# Tuning a minibinder against a halobacterial output domain

The target was a halobacterial output domain-containing protein from Alphaproteobacteria, possibly one domain of the full protein. Its binding site combined β-strands, neighboring helices and loops, with a mixture of hydrophobic, polar and charged side chains.

Target sequence: MKVMRDGDGATIDAADLGSLLDMPAADVAAAMRAGDITSQFETGTDEDAGTFRLTFWHRAPGGARRVRLTCADDGTVLKTSRTAAAPRKPEE

Starting minibinder, 92 residues: GGSKITRFYKSTIALVRNPRTGKTEYFLFSNIAEFDSKTGKIRFYYKLLRRVPKKDLKKYEVDIEDTRKDPPDSGYYEKKVEEYDKELEKKQ

Predicted starting complex, target first:
């Protein structure tokens, strides 16, 4: 799949994100509307120049998980990682 | 009808070391996803909204990202904080 850098952000097909999260493309928009999918976009600097990272958190009844893509600016997915992780609560 | 862009917003807090002061600070970010129903594409971007005083953290029920512990590029957040402070100084 390709994840296209687009200025201060990135673009992905909903079908591709659905495949990453094991759901149909139609369910992706509904999950985002519900706040069950959230994302971050980060660019690389120094030794990581020319790359960017997209992180998706997905909350489901079975638990939360994180899918993280490291991509080259040309749209090549260099690395995919998956972890069972919940977002952290505010630090005390 | 025609092309429709639907936007979804979700806030997160990033815990960032302020490069000017050396202190750990909290910043509210908006995760923005724009779904284009005509093309089936989703654009993701990530915008710093404002600094959050530590005393106010309990007012927010949002996810916290500790950028010091799992950074693909720790310089990204520090650059955003620096830009925010410079822009704030221009307005005052």
């Amino acid at each position: 799949m390709k994840v296209m850098r687009d200025g201060d952000g990135a673009t992905i097909d909903a079908a591709d994100l659905g495949s990453l999260l094991d759901m149909p493309a139609a369910d992706v928009a509904a999950a985002m509307r519900a706040g069950d999918i959230t994302s971050q976009f980060e660019t690389g600097t120094d030794e990581d120049a020319g790359t960017f990272r997209l992180t998706f958190w997905h909350r489901a009844p079975g638990g939360a998980r994180r899918v993280r893509l490291t991509c080259a600016d040309d749209g090549t997915v260099l690395k995919t990682s998956r972890t069972a992780a919940a977002p952290r609560k505010p630090e005390e | 009808g025609g092309s429709k862009i639907t936007r979804f917003y979700k806030s997160t807090i990033a815990l960032v070391r302020n490069p000017r002061t050396g202190k750990t600070e909290y910043f509210l970010f908006s995760n923005i996803a724009e779904f284009d129903s005509k093309t089936g594409k989703i654009r993701f971007y990530y915008k710093l909204l404002r600094r959050v005083p530590k005393k106010d953290l309990k007012k927010y029920e949002v996810d916290i990202e500790d950028t010091r512990k799992d950074p693909p590029d720790s310089g990204y957040y520090e650059k955003k904080v620096e830009e925010y402070d410079k822009e704030l100084e221009k307005k005052q």

Every structure here, and every gain, loss or tie in binding, was computed rather than measured. Each candidate was made by mutating the running best binder, initially the starting design, and its mutations were carried forward only if it came out ahead.

## 1. N31D + D63R + G75S

The binder's Asn31 lightly touched target Ser39 and Gln40, its Asp63 grazed target Pro87 and Arg88, and its Gly75 lay beside target Thr45. Predicted binding was unchanged.

Asp31 now rested against target Gln40 and Arg63 against target Trp57, while Ser75 hydrogen-bonded to target Thr45 and Asp48. The added contacts brought no net benefit, so the starting design stayed.

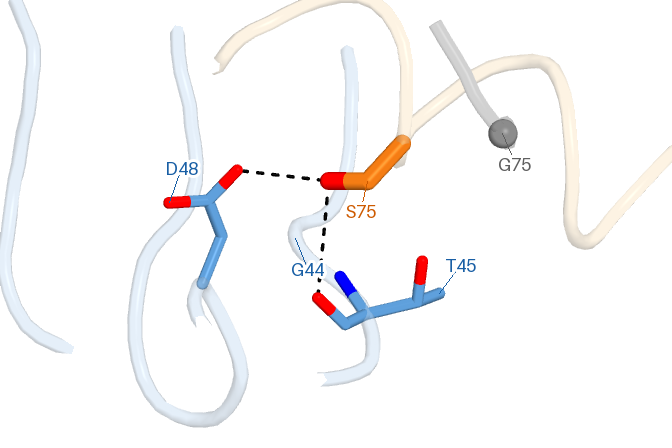
G75S near target Gly44, Thr45 and Asp48, with the old residue in gray, the new one in orange and the target in blue. Only one of the repeated predictions is pictured each time, with dashes for its possible hydrogen bonds; some don't hold up in repeat predictions, and the text doesn't count them.

## 2. G75S

This candidate changed only Gly75, in the binder's second helix, which had skimmed target Thr45. The prediction was a tie.

Serine again formed hydrogen bonds with target Thr45 and Asp48. Such bonds may merely replace those that polar groups already make with water.

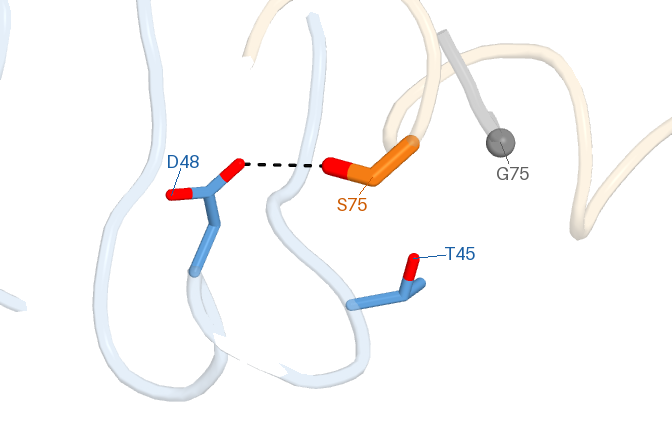
G75S beside target Thr45 and Asp48.

## 3. F44W + K69Q + Y76S

Phe44, on the binder's third strand, nestled among target Ile12, Ser39, Leu54 and Phe56. Binder Lys69 had no lasting partner, and Tyr76 leaned on target Glu42. The mutations were predicted to destabilize the complex.

Trp44 kept the backbone bond to target Ala10 but lost Ile12 and Leu54. Gln69 grazed target Arg66, and Ser76 bonded to the backbone of target Phe41. Tryptophan may have been too bulky, though its effect was not isolated.

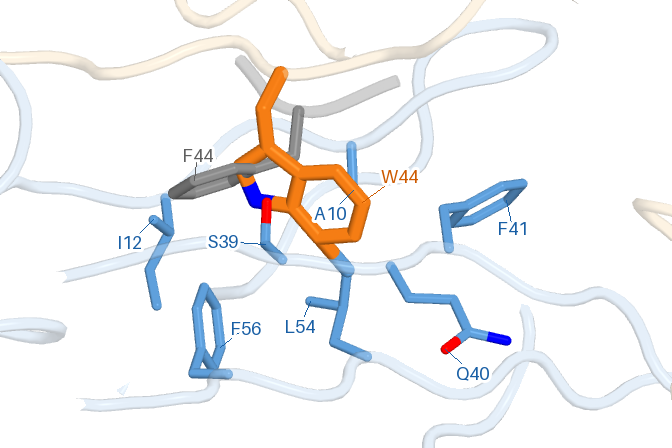
F44W among target Ala10, Ile12, Ser39, Leu54 and Phe56.

## 4. F35K + G40K

Binder Phe35 made slight contact with target Ala14, to which binder Gly40 was joined by a backbone hydrogen bond. This pair left predicted binding unchanged.

Lys35 just reached target Ala29, and Lys40 preserved the bond. Because that link used main-chain atoms, it probably depended little on the side chain.

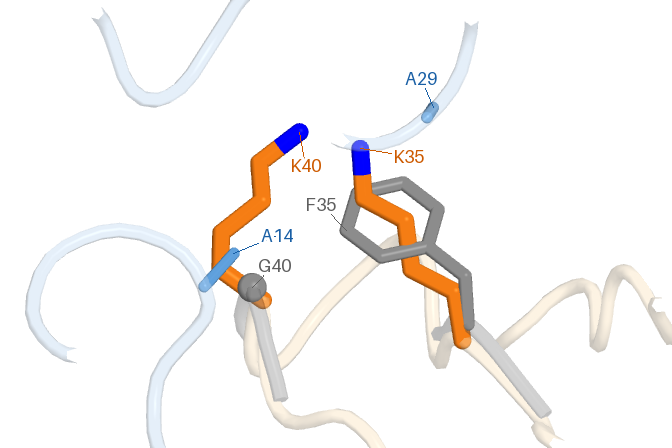
G40K and F35K with target Ala14 and Ala29.

## 5. F44M + D66E

Binder Phe44 occupied the hydrophobic patch around target Ile12 and Phe56, whereas Asp66, on the binder's fourth strand, had no regular partner. The candidate came out level in the prediction.

Met44 retained target Ala10, Ser39, Leu54 and Phe56 but lost Ile12, and binder Glu66 remained unengaged. Flexible, nonpolar methionine seemed an adequate substitute for the ring.

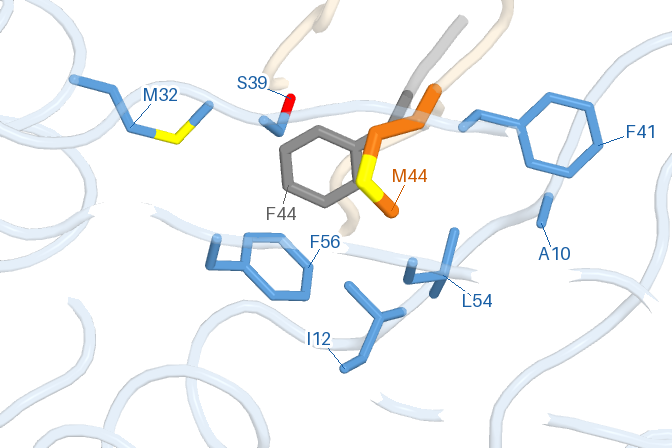
F44M among target Ala10, Ile12, Ser39, Leu54 and Phe56.

## 6. F8L + D63E + Y76F

Phe8, on the binder's first strand, lay against Met32 and Arg33 in a target helix. Asp63 grazed target Pro87 and Arg88, and Tyr76 contacted target Glu42. Predicted binding was reduced.

The binder settled differently. Leu8 kept only target Arg33, Glu63 found no partner, and Phe76 moved to target Phe41. Poorer coverage of target Met32 or the missing tyrosine hydroxyl could have contributed.

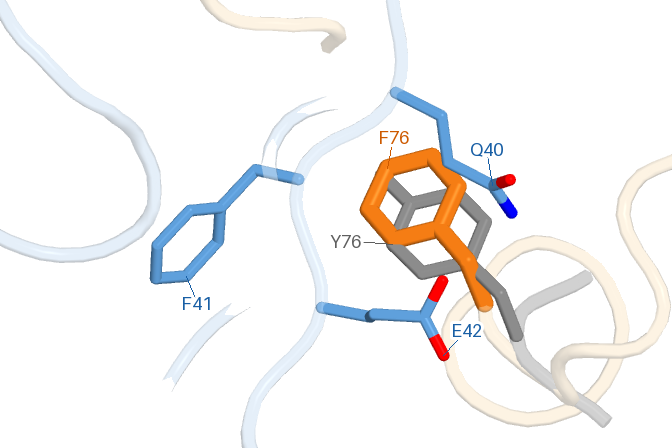
Y76F near target Gln40, Phe41 and Glu42, with the old binder overlaid on the new pose.

## 7. N31E + D70L

Binder Asn31 sat at the fringe of target Ser39 and Gln40. Asp70, in the binder loop after the fourth strand, formed salt bridges with target Arg66 and Arg68. This candidate came out behind in the prediction.

The binder moved, leaving Glu31 only just in reach of target Ser39 and Leu70 of target Gln40. Removing a negative charge beside the arginines was a plausible cause, although the two mutations were not separated.

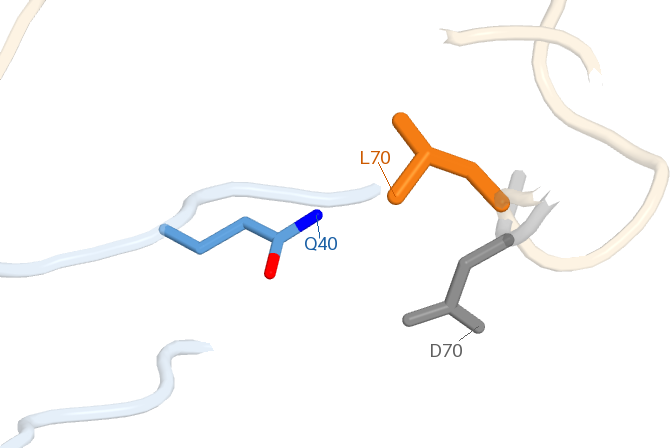
D70L near target Gln40, with the old binder overlaid on the new pose.

## 8. F44M + D63R + D73F

Binder Phe44 filled the hydrophobic patch, Asp63 skimmed the target's tail, and Asp73, in the binder loop, sat near the similarly charged target Asp48. The combination was predicted to stabilize the complex and became the running best.

Phe73 spread across target Glu42, Thr43, Gly44, Asp48, Thr51, Phe52 and Arg53. Met44 contacted target Ile12 and Phe56, and Arg63 lay against target Trp57 and Arg88. Since F44M and D63R had appeared in neutral candidates, D73F was the likeliest contributor, exchanging charge repulsion for broad packing. It was not tested alone, however.

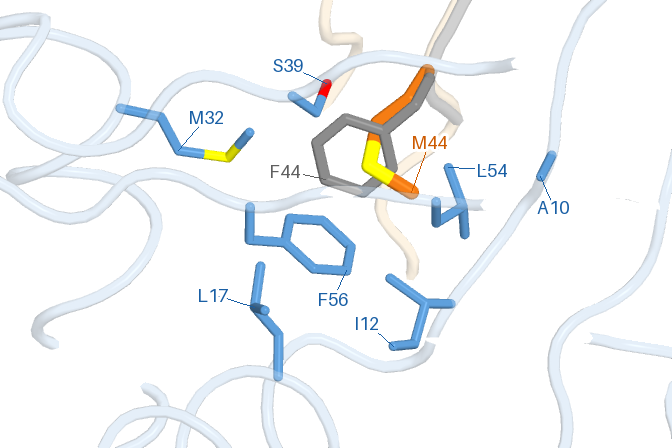
F44M with target Ala10, Ile12, Leu17, Met32 and Phe56.

## 9. F8D + L57Y + D66W

Binder Phe8 covered target Met32 and Arg33, while Leu57 grazed target Glu91 and Asp66 grazed target Arg88. Predicted binding fell below that of the running best.

Neither Asp8 nor Tyr57 held on to the target. The binder repositioned, with Trp66 against target Thr43, Gly44, Asp48, Arg53 and Thr70 and hydrogen-bonded to Thr51. This broad new contact apparently could not offset the other changes, perhaps chiefly the loss of binder Phe8.

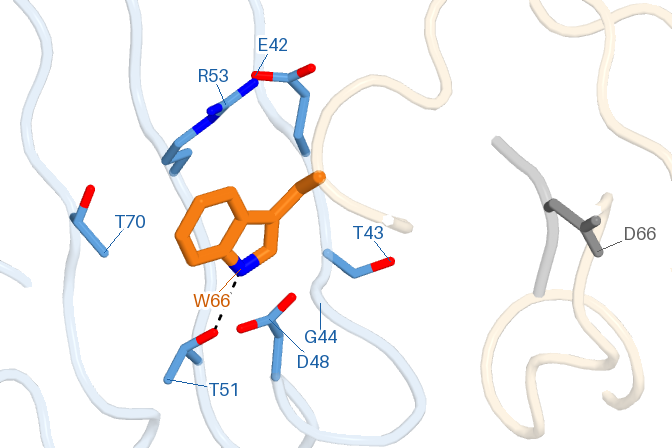
D66W near target Thr43, Asp48, Thr51 and Arg53, with the old binder overlaid on the new pose.

## 10. P72K

Pro72, in the binder loop, made only glancing contact with target Arg53. With lysine there, predicted binding was improved, and the mutation was carried forward.

Lys72 lay against target Asp48, and binder Asp70 switched from target Arg66 and Arg68 to a salt bridge with Arg53. A positive charge probably suited this acidic neighborhood, and removing proline may also have let the loop adjust.

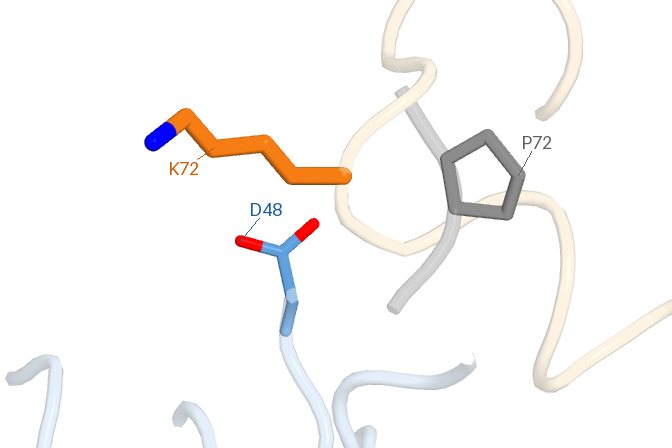
P72K beside target Asp48, with the old binder overlaid on the new pose.

## 11. S11M + E65D + F73S

Binder Ser11 had no stable partner. Glu65 bonded to target Gln40 and paired with target Arg68, close to Glu42. Phe73 covered target Glu42 through Gly44, Phe52 and Arg53. These mutations were predicted to destabilize the complex.

Binder Met11 stayed unengaged, the shorter Asp65 scarcely reached target Gln40, and Ser73 hydrogen-bonded to target Glu42 and Arg53. Those bonds seemingly did not make up for the lost ring and shortened acid.

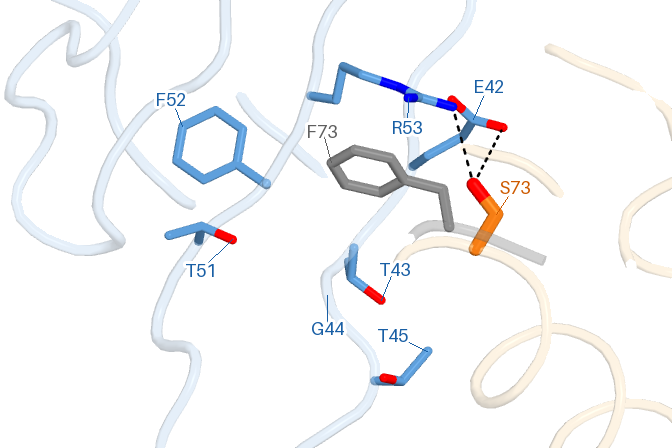
F73S with target Glu42, Thr43, Gly44, Phe52 and Arg53.

## 12. D70N + F73S + G75S

Binder Asp70 paired with target Arg53, Phe73 covered the adjoining surface, and Gly75 bordered target Thr45. The prediction put this candidate behind.

The binder changed position, and none of the new residues kept a consistent contact. As G75S alone had been neutral earlier, losing the charge and the ring together was the likelier explanation.

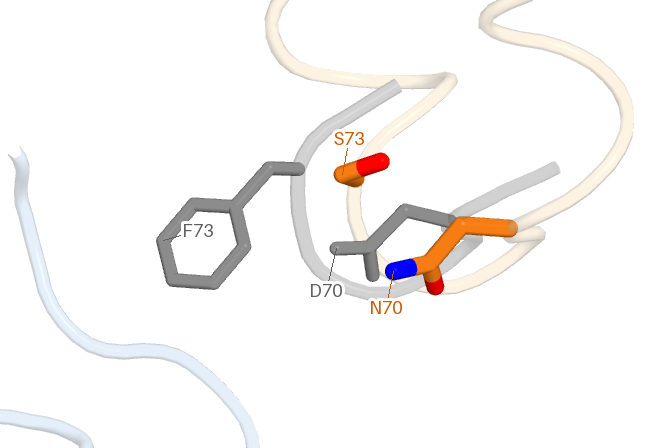
F73S and D70N, with the old binder overlaid on the new pose and no target residue near enough to draw.

## 13. F73M

Here the sole change was at binder Phe73, which lay over target Glu42 through Gly44, Phe52 and Arg53. Predicted binding was unchanged, so phenylalanine stayed.

Met73 kept target Glu42, Thr43 and Arg53, while binder Lys72 formed a salt bridge with target Asp48. A sizable nonpolar side chain appeared sufficient, even without a ring.

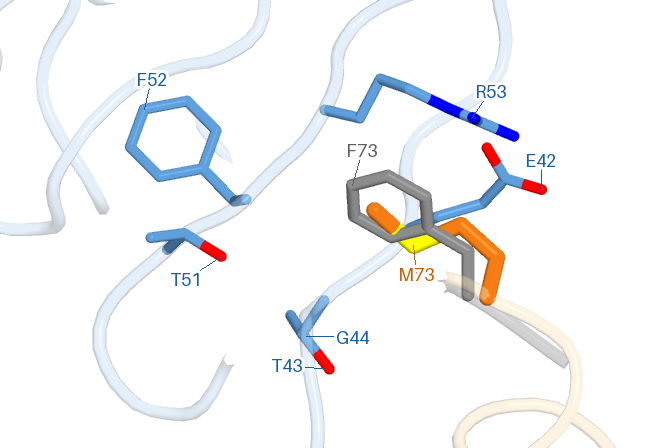
F73M with target Glu42, Thr43, Phe52 and Arg53.

## 14. Y26D + I42V + R43W

Binder Tyr26 made no persistent contact. On the third strand, Ile42 shared a backbone bond with target Ile12 and touched target Ala14 and Met32, while Arg43 paired with target Asp6. The result was a predicted tie.

Binder Asp26 remained free, and Val42 preserved isoleucine's contacts. Trp43 rested on target Asp6 and bonded to its backbone, possibly compensating for the salt bridge.

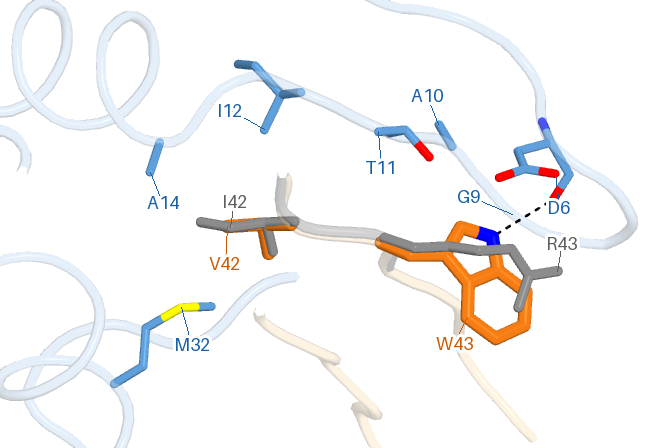
I42V and R43W with target Asp6, Ile12, Ala14 and Met32.

## 15. V62W + K79T

Val62, in a binder loop, grazed target Arg88, and Lys79, in the second helix, leaned on target Thr45. Together the mutations reduced predicted binding.

Trp62 only skimmed target Pro90, Thr79 lost touch with the target, and binder Arg63 left target Trp57. These losses may have outweighed new backbone bonds from binder Pro71 and Lys72 to target Thr45.

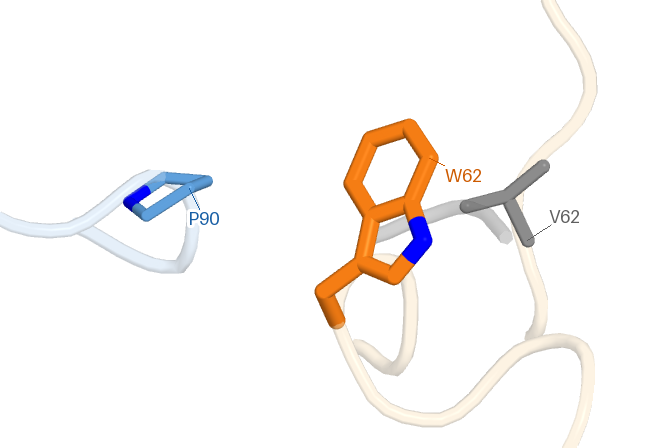
V62W near target Pro90, with the old binder overlaid on the new pose.

## 16. K10S + Y46Q

Lys10, on the binder's first strand, contacted target Thr38, and Tyr46, on its third, lay against target Gln40 and Phe41. The candidate came out far ahead in the prediction and became the running best.

Ser10 still touched target Thr38. Gln46 kept target Gln40 and hydrogen-bonded to the backbone of target Phe41, as binder Tyr76 now did too. Smaller side chains may have allowed a closer polar fit along this target strand. Neither mutation was isolated, and the modest contact changes did not fully explain so large a gain.

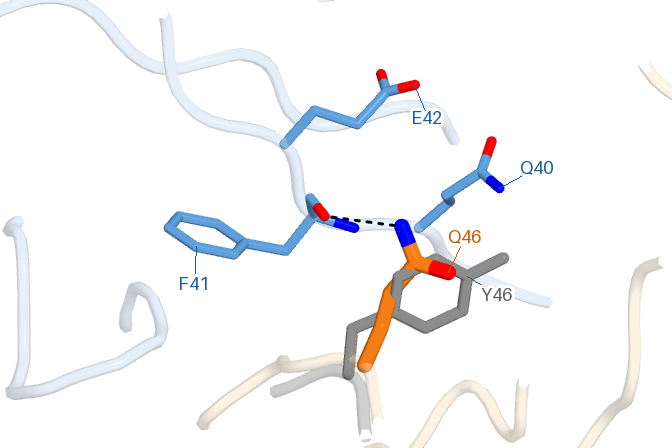
Y46Q beside target Gln40, Phe41 and Glu42.

## 17. D70R + F73H

Binder Asp70 formed a salt bridge with target Arg53, part of the surface beneath binder Phe73. Replacing both was predicted to destabilize the complex.

Arg70 reached instead to Glu91 and Glu92 at the target's end, and His73 kept only target Glu42 and Arg53. A salt bridge to a presumably mobile terminus may have been poor compensation for the lost pairing and narrower coverage.

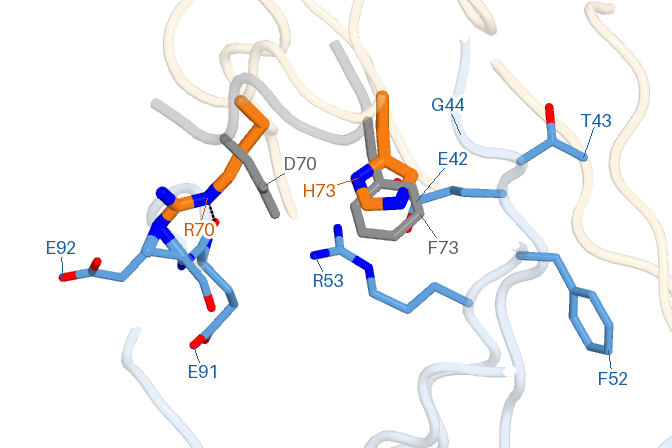
F73H and D70R with target Glu42, Arg53, Glu91 and Glu92.

## 18. R43M

Binder Arg43 lay against target Asp6, bonded to its backbone, and formed salt bridges with target Asp6 and Asp8. Predicted binding was unchanged with methionine, and arginine was retained.

Met43 kept only the packing against target Asp6. The charged contacts evidently added little, perhaps because water competed for them.

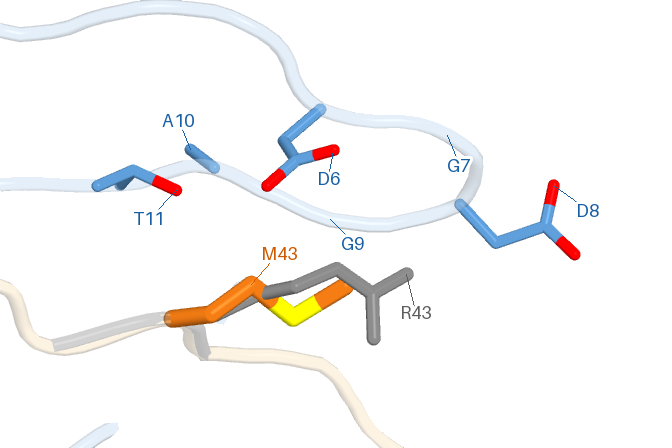
R43M beside the target stretch from Asp6 to Thr11.

## The resulting design

Candidate 16 was the best overall, with predicted binding greatly improved over the start and a confidently modelled interface. It carried K10S + F44M + Y46Q + D63R + P72K + D73F.

Final sequence: GGSKITRFYSSTIALVRNPRTGKTEYFLFSNIAEFDSKTGKIRMYQKLLRRVPKKDLKKYEVRIEDTRKDPKFSGYYEKKVEEYDKELEKKQ

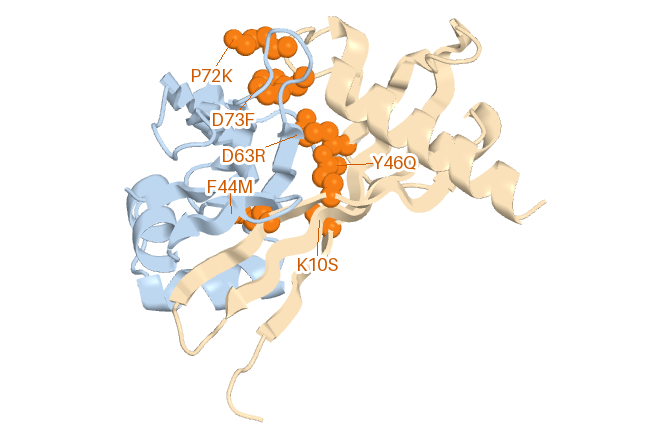
The final complex, with the target in pale blue, the binder in pale orange and side chains that differ from the start as orange spheres.

## What the predictions favored

The binder's third strand paired with the target through backbone bonds from positions 40, 42 and 44 to target Ala14, Ile12 and Ala10. The predictions accepted isoleucine or valine at binder position 42 and phenylalanine or methionine at 44, while 40 and 43 were tolerant. They strongly favored serine at 10 together with glutamine at 46, facing the target strand from Thr38 to Phe41.

In the binder loop, they favored phenylalanine or methionine at 73, lysine at 72 beside target Asp48, and aspartate at 70 near the target's arginines. The best design also kept Phe8 over target Met32, Arg63 on target Trp57, Tyr76 and Tyr77 around target Glu42, and Lys79 on target Thr45.

Changes to avoid were less certain, because each came with other mutations: losing the ring at binder position 8, placing tryptophan at 44, removing the acid at 70, or using a small polar residue at 73. Extra hydrogen bonds alone, as serine made at 75, did not ensure better predicted binding.